# Editing a nanobody against biotin carboxyl carrier protein

Let us begin with a lysine, perched on a turn between two strands. In our target, the biotin carboxyl carrier protein of acetyl-CoA carboxylase from Clostridia, it lies in the motif where this family carries biotin.

Here is the target: MDINDIYRIIDKFDASGCSELNLEMNGVCLGLKKTMHEAKCDVPVKKDNVRINTEQEQTVTTIQDVQPQSDEHIKEIKAPLVGTFYTAAGPDEEPFVKPGQSVHAGDVIGIIEAMKLMNEVTADCDGTVKEVAAENGTMVEYGQPLVILN

And here is the starting binder, a nanobody of 123 residues: QVQLVESGGGLVQAGGSLRLSCAASGSPSYGDIMGWYRQAPGKERELVAAITFLGSTEYADSVKGRFTISRDNAKNTVYLQMNSLKPEDTAVYYCNFERRIFENKRFLGEDYWGKGTPVTVSS

Co-folded model of the target and the binder:
Amino acid sequence: MDINDIYRIIDKFDASGCSELNLEMNGVCLGLKKTMHEAKCDVPVKKDNVRINTEQEQTVTTIQDVQPQSDEHIKEIKAPLVGTFYTAAGPDEEPFVKPGQSVHAGDVIGIIEAMKLMNEVTADCDGTVKEVAAENGTMVEYGQPLVILN
Amino acid sequence: QVQLVESGGGLVQAGGSLRLSCAASGSPSYGDIMGWYRQAPGKERELVAAITFLGSTEYADSVKGRFTISRDNAKNTVYLQMNSLKPEDTAVYYCNFERRIFENKRFLGEDYWGKGTPVTVSS
């Protein structure tokens, strides 16, 4: 097993949605763990249930009353890196997505150019585009909202 | 359909210079990669140099420091300046255009090759 095989395992683990992988092969032990954050593409149920006992704070659920809305499923696709954001595949091309358009997980919604390399930005969940929050050809920061979904 | 128009090449003595050009038709894409591969008789085709639309370059080790790739995005044309040519640079040089097309919400790759430009470097 060489280092490239390890990279492929890590990549598959990261893509698989599993929270833990343990592998033992040829005297090599590889243990991978990740914490799944709520609101990946779905309702943030406060699924940290241990936090439910901290939900003692629930008595302060007045916050929930202000939350709103049937639209609690608003989601943002954020910049995974710093760079120049493009809304289209080329300078003469139509935008990847427009307000009102449906998207699915894996769909390309934009490109970030960093260090002269093109990086595709894909939707991490399904939704309908509410807004393209970043302008074509502008610098975006890590974590900056690019596309807002309903 | 993309068409590639290659020019340059020919016979040159060792130490000399040549400049190849390759113009591509069609609209450019940010994901496009253009460049040259070469194939000497009896050998496999190998990368010489490539450049992205955004300006990132890659060179084969055997040509680093002697060859320079550049592009003119307005003309969708790439240039390979070949200096300090050696007999081992003798080959047919093929323009390559790796076009990325956005269709059905995904990028799809298309790969276009020129007809080839003979380059002969005499000792």

Numbering runs sequentially along each chain, without an antibody scheme, making our lysine target Lys116. Every structure and outcome here was computed, and none was measured at the bench. Each mutant was made from the best design so far, which I will call the template, and compared with it.

## p.Phe53Val/p.Lys105Arg/p.Phe107Tyr

In the binder's CDR2, Phe53 rested on target Pro91. In CDR3, Lys105 formed a salt bridge with target Asp107 and hydrogen bonds to the backbone of Ser102 and Val108, while binder Phe107 covered target Ala89, Phe96, Val108, Ile111 and Glu120.

This mutant was flagged as probably looser than the template. It had no reliable docked position, so I can only suggest that the added hydroxyl suited a greasy patch poorly, or that valine fell short of the proline.

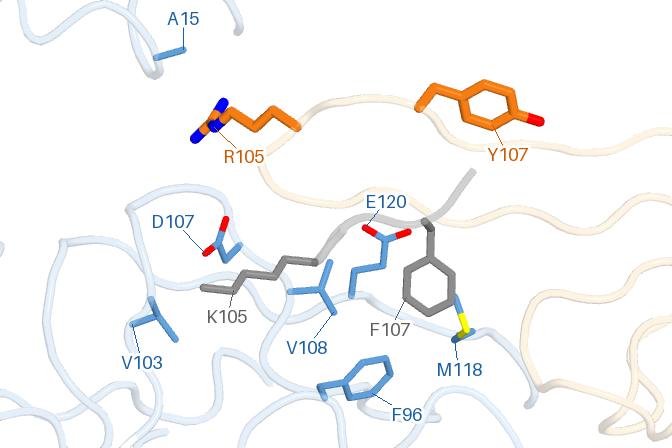
The p.Lys105Arg/p.Phe107Tyr edits overlaid on the template pose, with old side chains gray, new ones orange, and target residues including Phe96, Asp107 and Val108 blue. Here and below, any dashes link polar atoms that lie close in one sampled model; a bond that most other predictions lack is treated as absent in the text.

## p.Phe102Leu/p.Phe107Lys

Both of these CDR3 rings lay against target Phe96 and Val108. For the complex, replacing them was predicted to reduce affinity. No convincing arrangement emerged, plausibly because burying a charged lysine against nonpolar side chains is costly, although the smaller residue at 102 may have contributed.

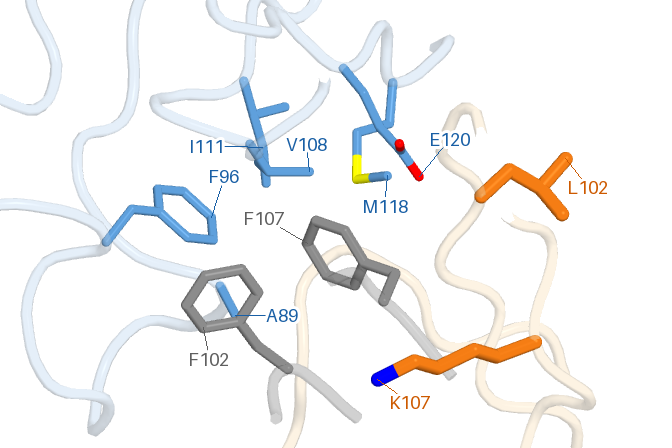
The p.Phe102Leu/p.Phe107Lys edits overlaid on the template pose, near target Phe96, Val108 and Ile111.

## p.Ser29Ile/p.Arg100His

Ser29 in CDR1 hydrogen-bonded to the backbone of target Ala89, and Arg100 in CDR3 paired with target Glu120. The binding outlook was likely negative, and the new contacts were uncertain. Histidine is short and mostly neutral, and isoleucine has no hydroxyl, so either polar link could have suffered.

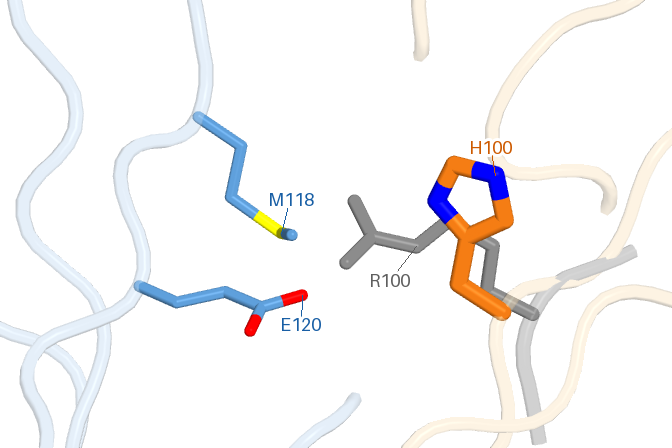
The p.Arg100His edit overlaid on the template pose, beside target Met118 and Glu120.

## p.Ser29Leu/p.Phe53Leu/p.Arg100Leu

Here leucines replaced the binder residues that met target Ala89, Pro91 and Glu120, respectively. The mutant was expected to associate less readily than the template. It could not be placed with confidence. Leucine cannot make a salt bridge, which offered one possible reason among three simultaneous changes.

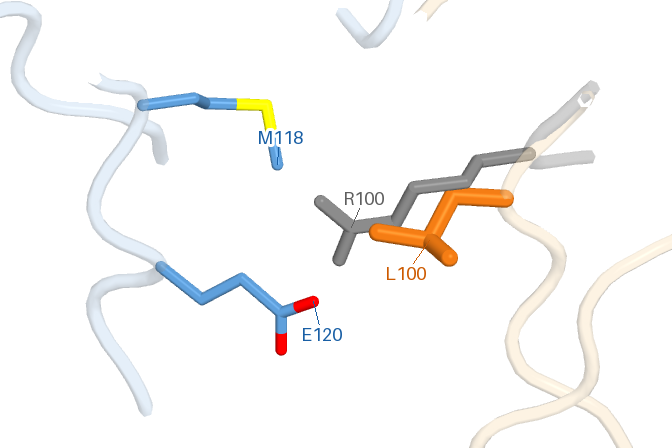
The p.Arg100Leu edit superimposed on the template pose, with target Met118 and Glu120.

## p.Lys105Tyr/p.Arg106Leu

Binder Lys105 paired with target Asp107, and its CDR3 neighbor Arg106 hydrogen-bonded to the backbone of target Gly106. The prediction marked this mutant as probably looser. Its docking was unresolved, but removing two positive charges beside an aspartate seemed a reasonable explanation.

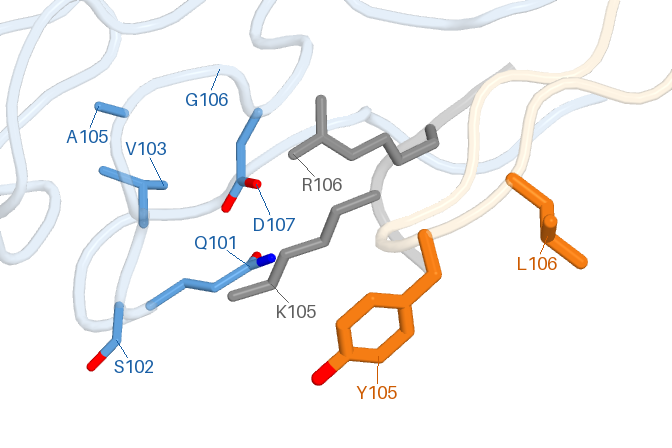
The p.Lys105Tyr/p.Arg106Leu edits overlaid on the template pose, near target Ser102, Gly106 and Asp107.

## p.Phe53Glu/p.Leu54Tyr/p.Lys105Arg

Leu54 in CDR2 touched target Glu113, Lys116 and Met118, while binder Phe53 and Lys105 met target Pro91 and Asp107. Together, the edits lowered the modelled affinity. There were no trustworthy contacts to inspect, though a carboxylate would be an unpromising substitute for a ring lying on proline.

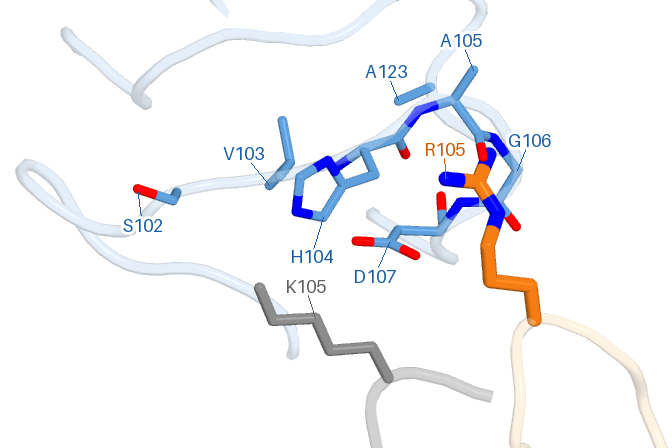
The p.Lys105Arg edit superimposed on the template pose, among target Ser102, Gly106 and Asp107.

## p.Ser27Ala/p.Arg100Ile/p.Phe107Tyr

Ser27 in CDR1 only grazed target Asp92 and Glu93. Binder Arg100 held target Glu120, and binder Phe107 occupied the patch around target Phe96. The outlook for binding was probably unfavorable, with no settled geometry. The lost charge and the added hydroxyl were likelier causes than the peripheral serine edit, but none was isolated.

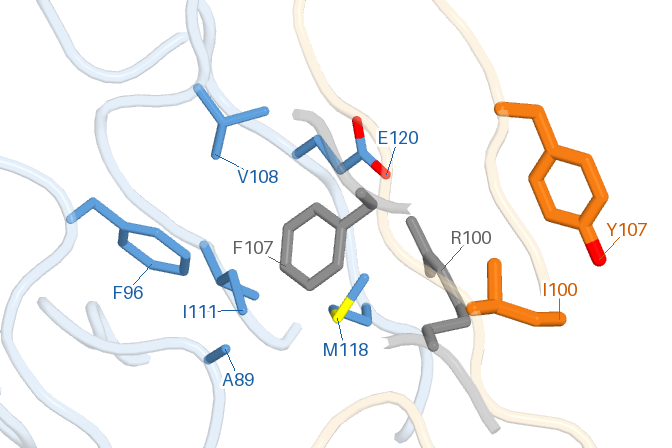
The p.Arg100Ile/p.Phe107Tyr edits overlaid on the template pose, with target Phe96, Ile111 and Glu120.

## p.Ser56Val/p.Phe102Tyr

Ser56 in CDR2 leaned on target Lys116, and binder Phe102 on target Phe96 and Val108. The target was predicted to take up this mutant less readily than the template. Its placement was doubtful, leaving the cause open; perhaps the tyrosine hydroxyl found no partner on that nonpolar surface.

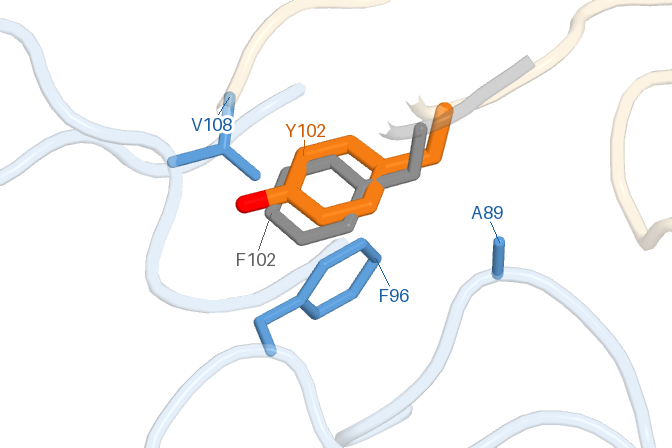
The p.Phe102Tyr edit beside target Ala89, Phe96 and Val108.

## p.Tyr30Gln/p.Phe53Pro

Tyr30 in CDR1 nestled among target Tyr86, Ile111 and the loop from Ala88 to Pro91, making a backbone hydrogen bond with Ala89. Binder Phe53 shared that proline. This pair was flagged as probably weakening the grip. No dependable complex formed in the model, conceivably because two broad rings were gone, or because the new proline strained CDR2.

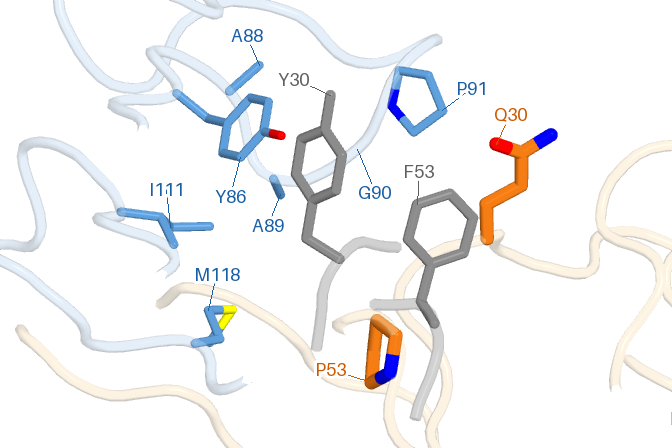
The p.Tyr30Gln/p.Phe53Pro edits overlaid on the template pose, near target Tyr86, Ala89 and Pro91.

## p.Lys105Arg/p.Phe107Leu

Recall that binder Lys105 engaged target Ser102, Asp107 and Val108, while binder Phe107 covered the adjoining hydrophobic patch. In the complex, these edits were predicted to enhance affinity, and the mutant became the template.

Arg105 preserved the lysine's salt bridge and hydrogen bonds. Leu107 kept target Phe96, Val108, Ile111 and Glu120 but released Ala89. Elsewhere, binder Ser29 lost its bond to target Ala89, and binder Tyr30 and Phe102 lost touch with target Ile111 and Val108, respectively.

Those contacts hardly explained a gain. Leucine may have fitted the patch more comfortably while keeping it nonpolar. Notice also that p.Lys105Arg had appeared in two losing mutants: an edit cannot be judged by its companions.

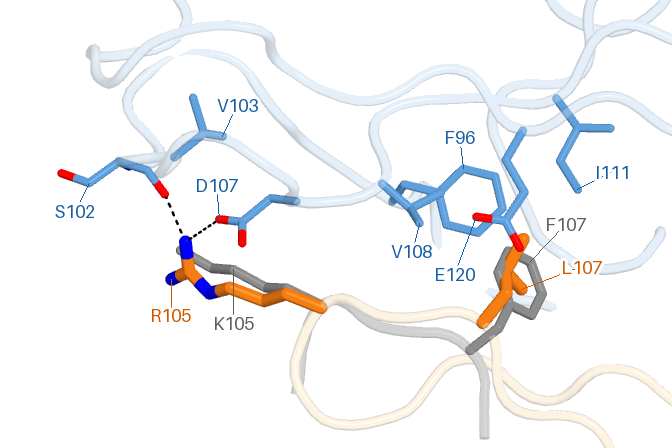
The p.Lys105Arg/p.Phe107Leu edits with target Phe96, Ser102, Asp107, Val108 and Ile111.

## p.Arg106Asn

In the new template, binder Arg106 lay against target Gly106, bonded to its backbone, and formed a salt bridge with target Asp107. The predicted binding outlook was strongly negative, and no credible docking remained. This single edit implicated the arginine directly. Asparagine can donate hydrogen bonds, but presumably lacked the necessary reach and charge.

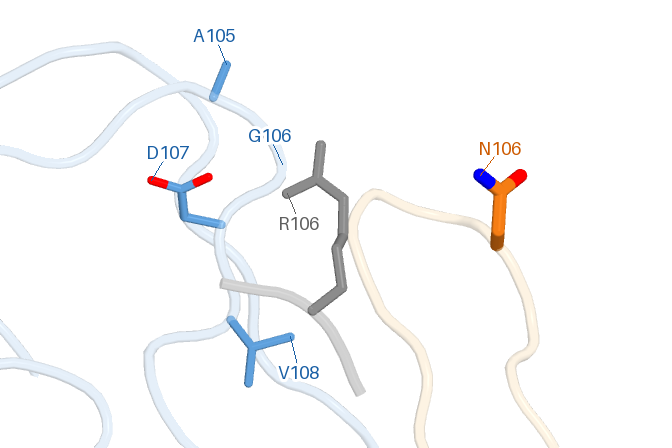
The p.Arg106Asn edit overlaid on the template pose, beside target Gly106 and Asp107.

## p.Leu54Phe

By now, binder Leu54 touched target Tyr86 and Glu113. With phenylalanine there, the nanobody was expected to associate more readily than the template, and the edit was carried forward.

The ring retained both partners and added target Lys116 and Met118, while binder Tyr30 regained target Ile111. A larger, flat side chain apparently spanned this surface better. Even lysine and glutamate offer such a ring something, since their charged tips sit on hydrocarbon stems.

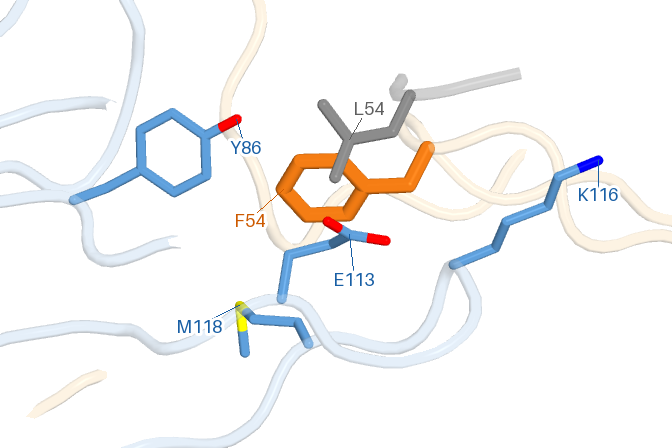
The p.Leu54Phe edit among target Tyr86, Glu113, Lys116 and Met118.

## p.Ser56Tyr/p.Arg99Lys/p.Glu103Arg

Binder Ser56 still rested on target Lys116. In CDR3, Arg99 merely brushed target Glu93, and Glu103 had no lasting partner on the target. The mutant was flagged as probably tighter, and all three edits entered the template.

Tyr56 reached both target Lys116 and Leu117, whereas neither Lys99 nor Arg103 made persistent contact. Binder Ile33 also gained target Tyr7, and binder Leu107 gained target Met118. Broader packing by tyrosine was the most visible explanation, but the charge reversal at 103 might also have suited this acidic target.

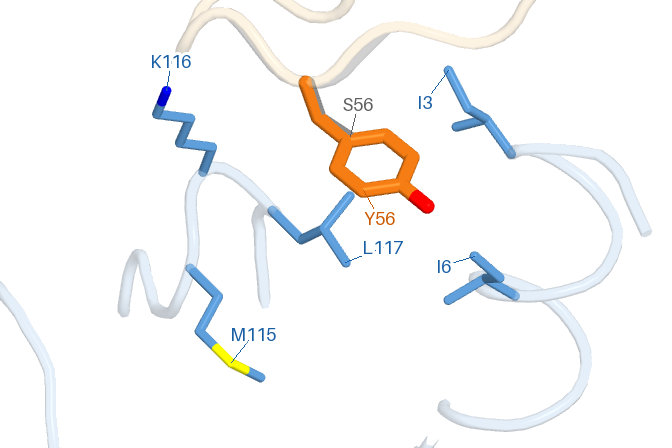
The p.Ser56Tyr edit near target Met115, Lys116 and Leu117, with the old binder laid onto the new pose.

## p.Pro28Thr/p.Gly109Pro

Pro28 in CDR1 skimmed target Gly90 and Pro91, and Gly109 in CDR3 had no regular contact. These edits were computed to be roughly neutral for affinity, so the template stayed. Threonine skimmed the same residues and the new proline found no steady partner, suggesting that both positions were peripheral.

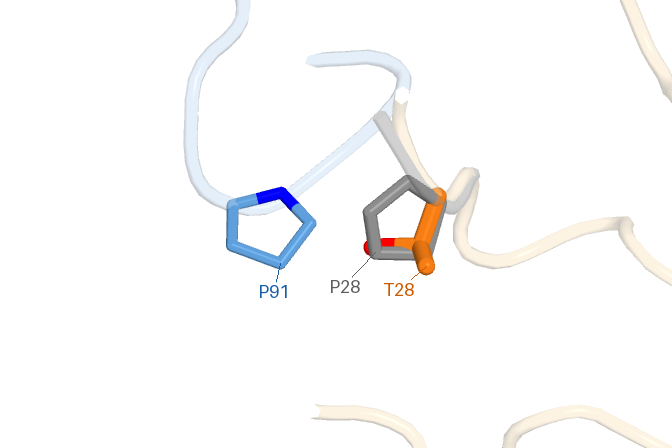
The p.Pro28Thr edit beside target Pro91.

## p.Leu107Asn

Binder Leu107 sat against target Phe96, Val108, Ile111, Met118 and Glu120. With asparagine, the modelled outlook for binding was far poorer, and the edit was dropped.

Asn107 held no stable contact, and the nanobody shifted. Binder Phe102 picked up target Ile111 and Met118, and binder Ser29 recovered its bond to target Ala89. However, the binder lost Ile33's packing, Arg105's salt bridge and Thr52's hydrogen bond to the backbone of target Lys116. Since asparagine and leucine are similar in size, polarity was the likely problem.

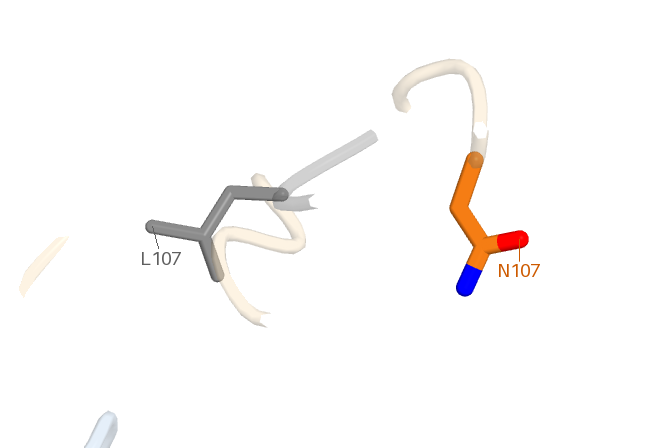
The p.Leu107Asn edit, with the old binder laid onto the new pose and no target residue near enough to draw.

## p.Tyr30Asp

Binder Tyr30 lay along the target's Ala88 to Pro91 loop, also touching Tyr86 and Ile111. The mutant was predicted to associate far less readily than the template, and was set aside. It had no well-defined binding position. As with the earlier glutamine, a smaller polar side chain probably could not replace the ring's packing, and here it brought a charge too.

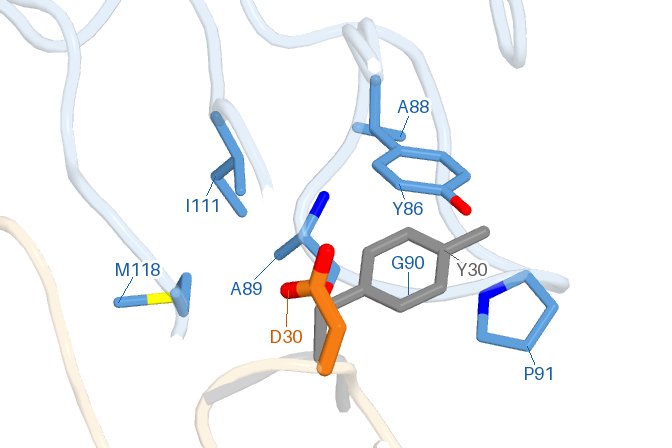
The p.Tyr30Asp edit overlaid on the template pose, near target Tyr86, Ala89, Pro91 and Ile111.

## What this target wants from a binder

The best design carried p.Leu54Phe/p.Ser56Tyr/p.Arg99Lys/p.Glu103Arg/p.Lys105Arg/p.Phe107Leu. Its predicted binding was far better than the starting design's, although confidence in its interface was only moderate.

Here is its sequence: QVQLVESGGGLVQAGGSLRLSCAASGSPSYGDIMGWYRQAPGKERELVAAITFFGYTEYADSVKGRFTISRDNAKNTVYLQMNSLKPEDTAVYYCNFEKRIFRNRRLLGEDYWGKGTPVTVSS

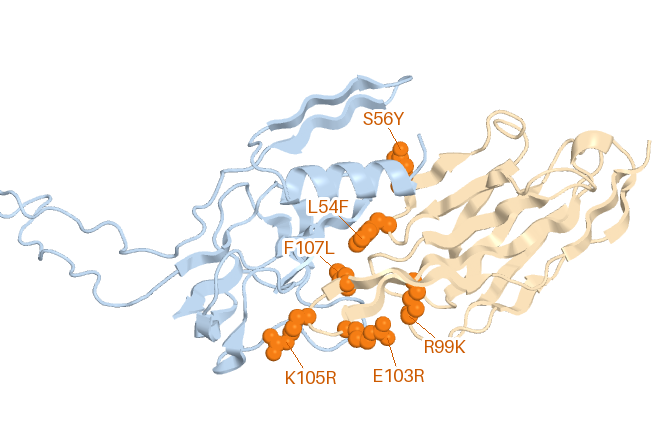
The whole final complex, with the target pale blue, the binder pale orange, and side chains that differ from the start as orange spheres.

So what should you take away? The predictions favored aromatic rings in CDR1 and CDR2: Tyr30 and Phe53 against the target's Pro91 loop, and Phe54 and Tyr56 around target Lys116, where we began. In CDR3, they favored nonpolar Phe102 and Leu107 on the patch around target Phe96, flanked by long, positive side chains: Arg100 for target Glu120, and Arg105 and Arg106 for target Asp107.

Single edits supported binder positions 30, 54, 106 and 107; the rest depended on contacts and combined edits. Above all, the predictions argued against trading the ring at 30 for a small acid, putting a short neutral residue at 106, or offering the hydrophobic patch a polar side chain at 107.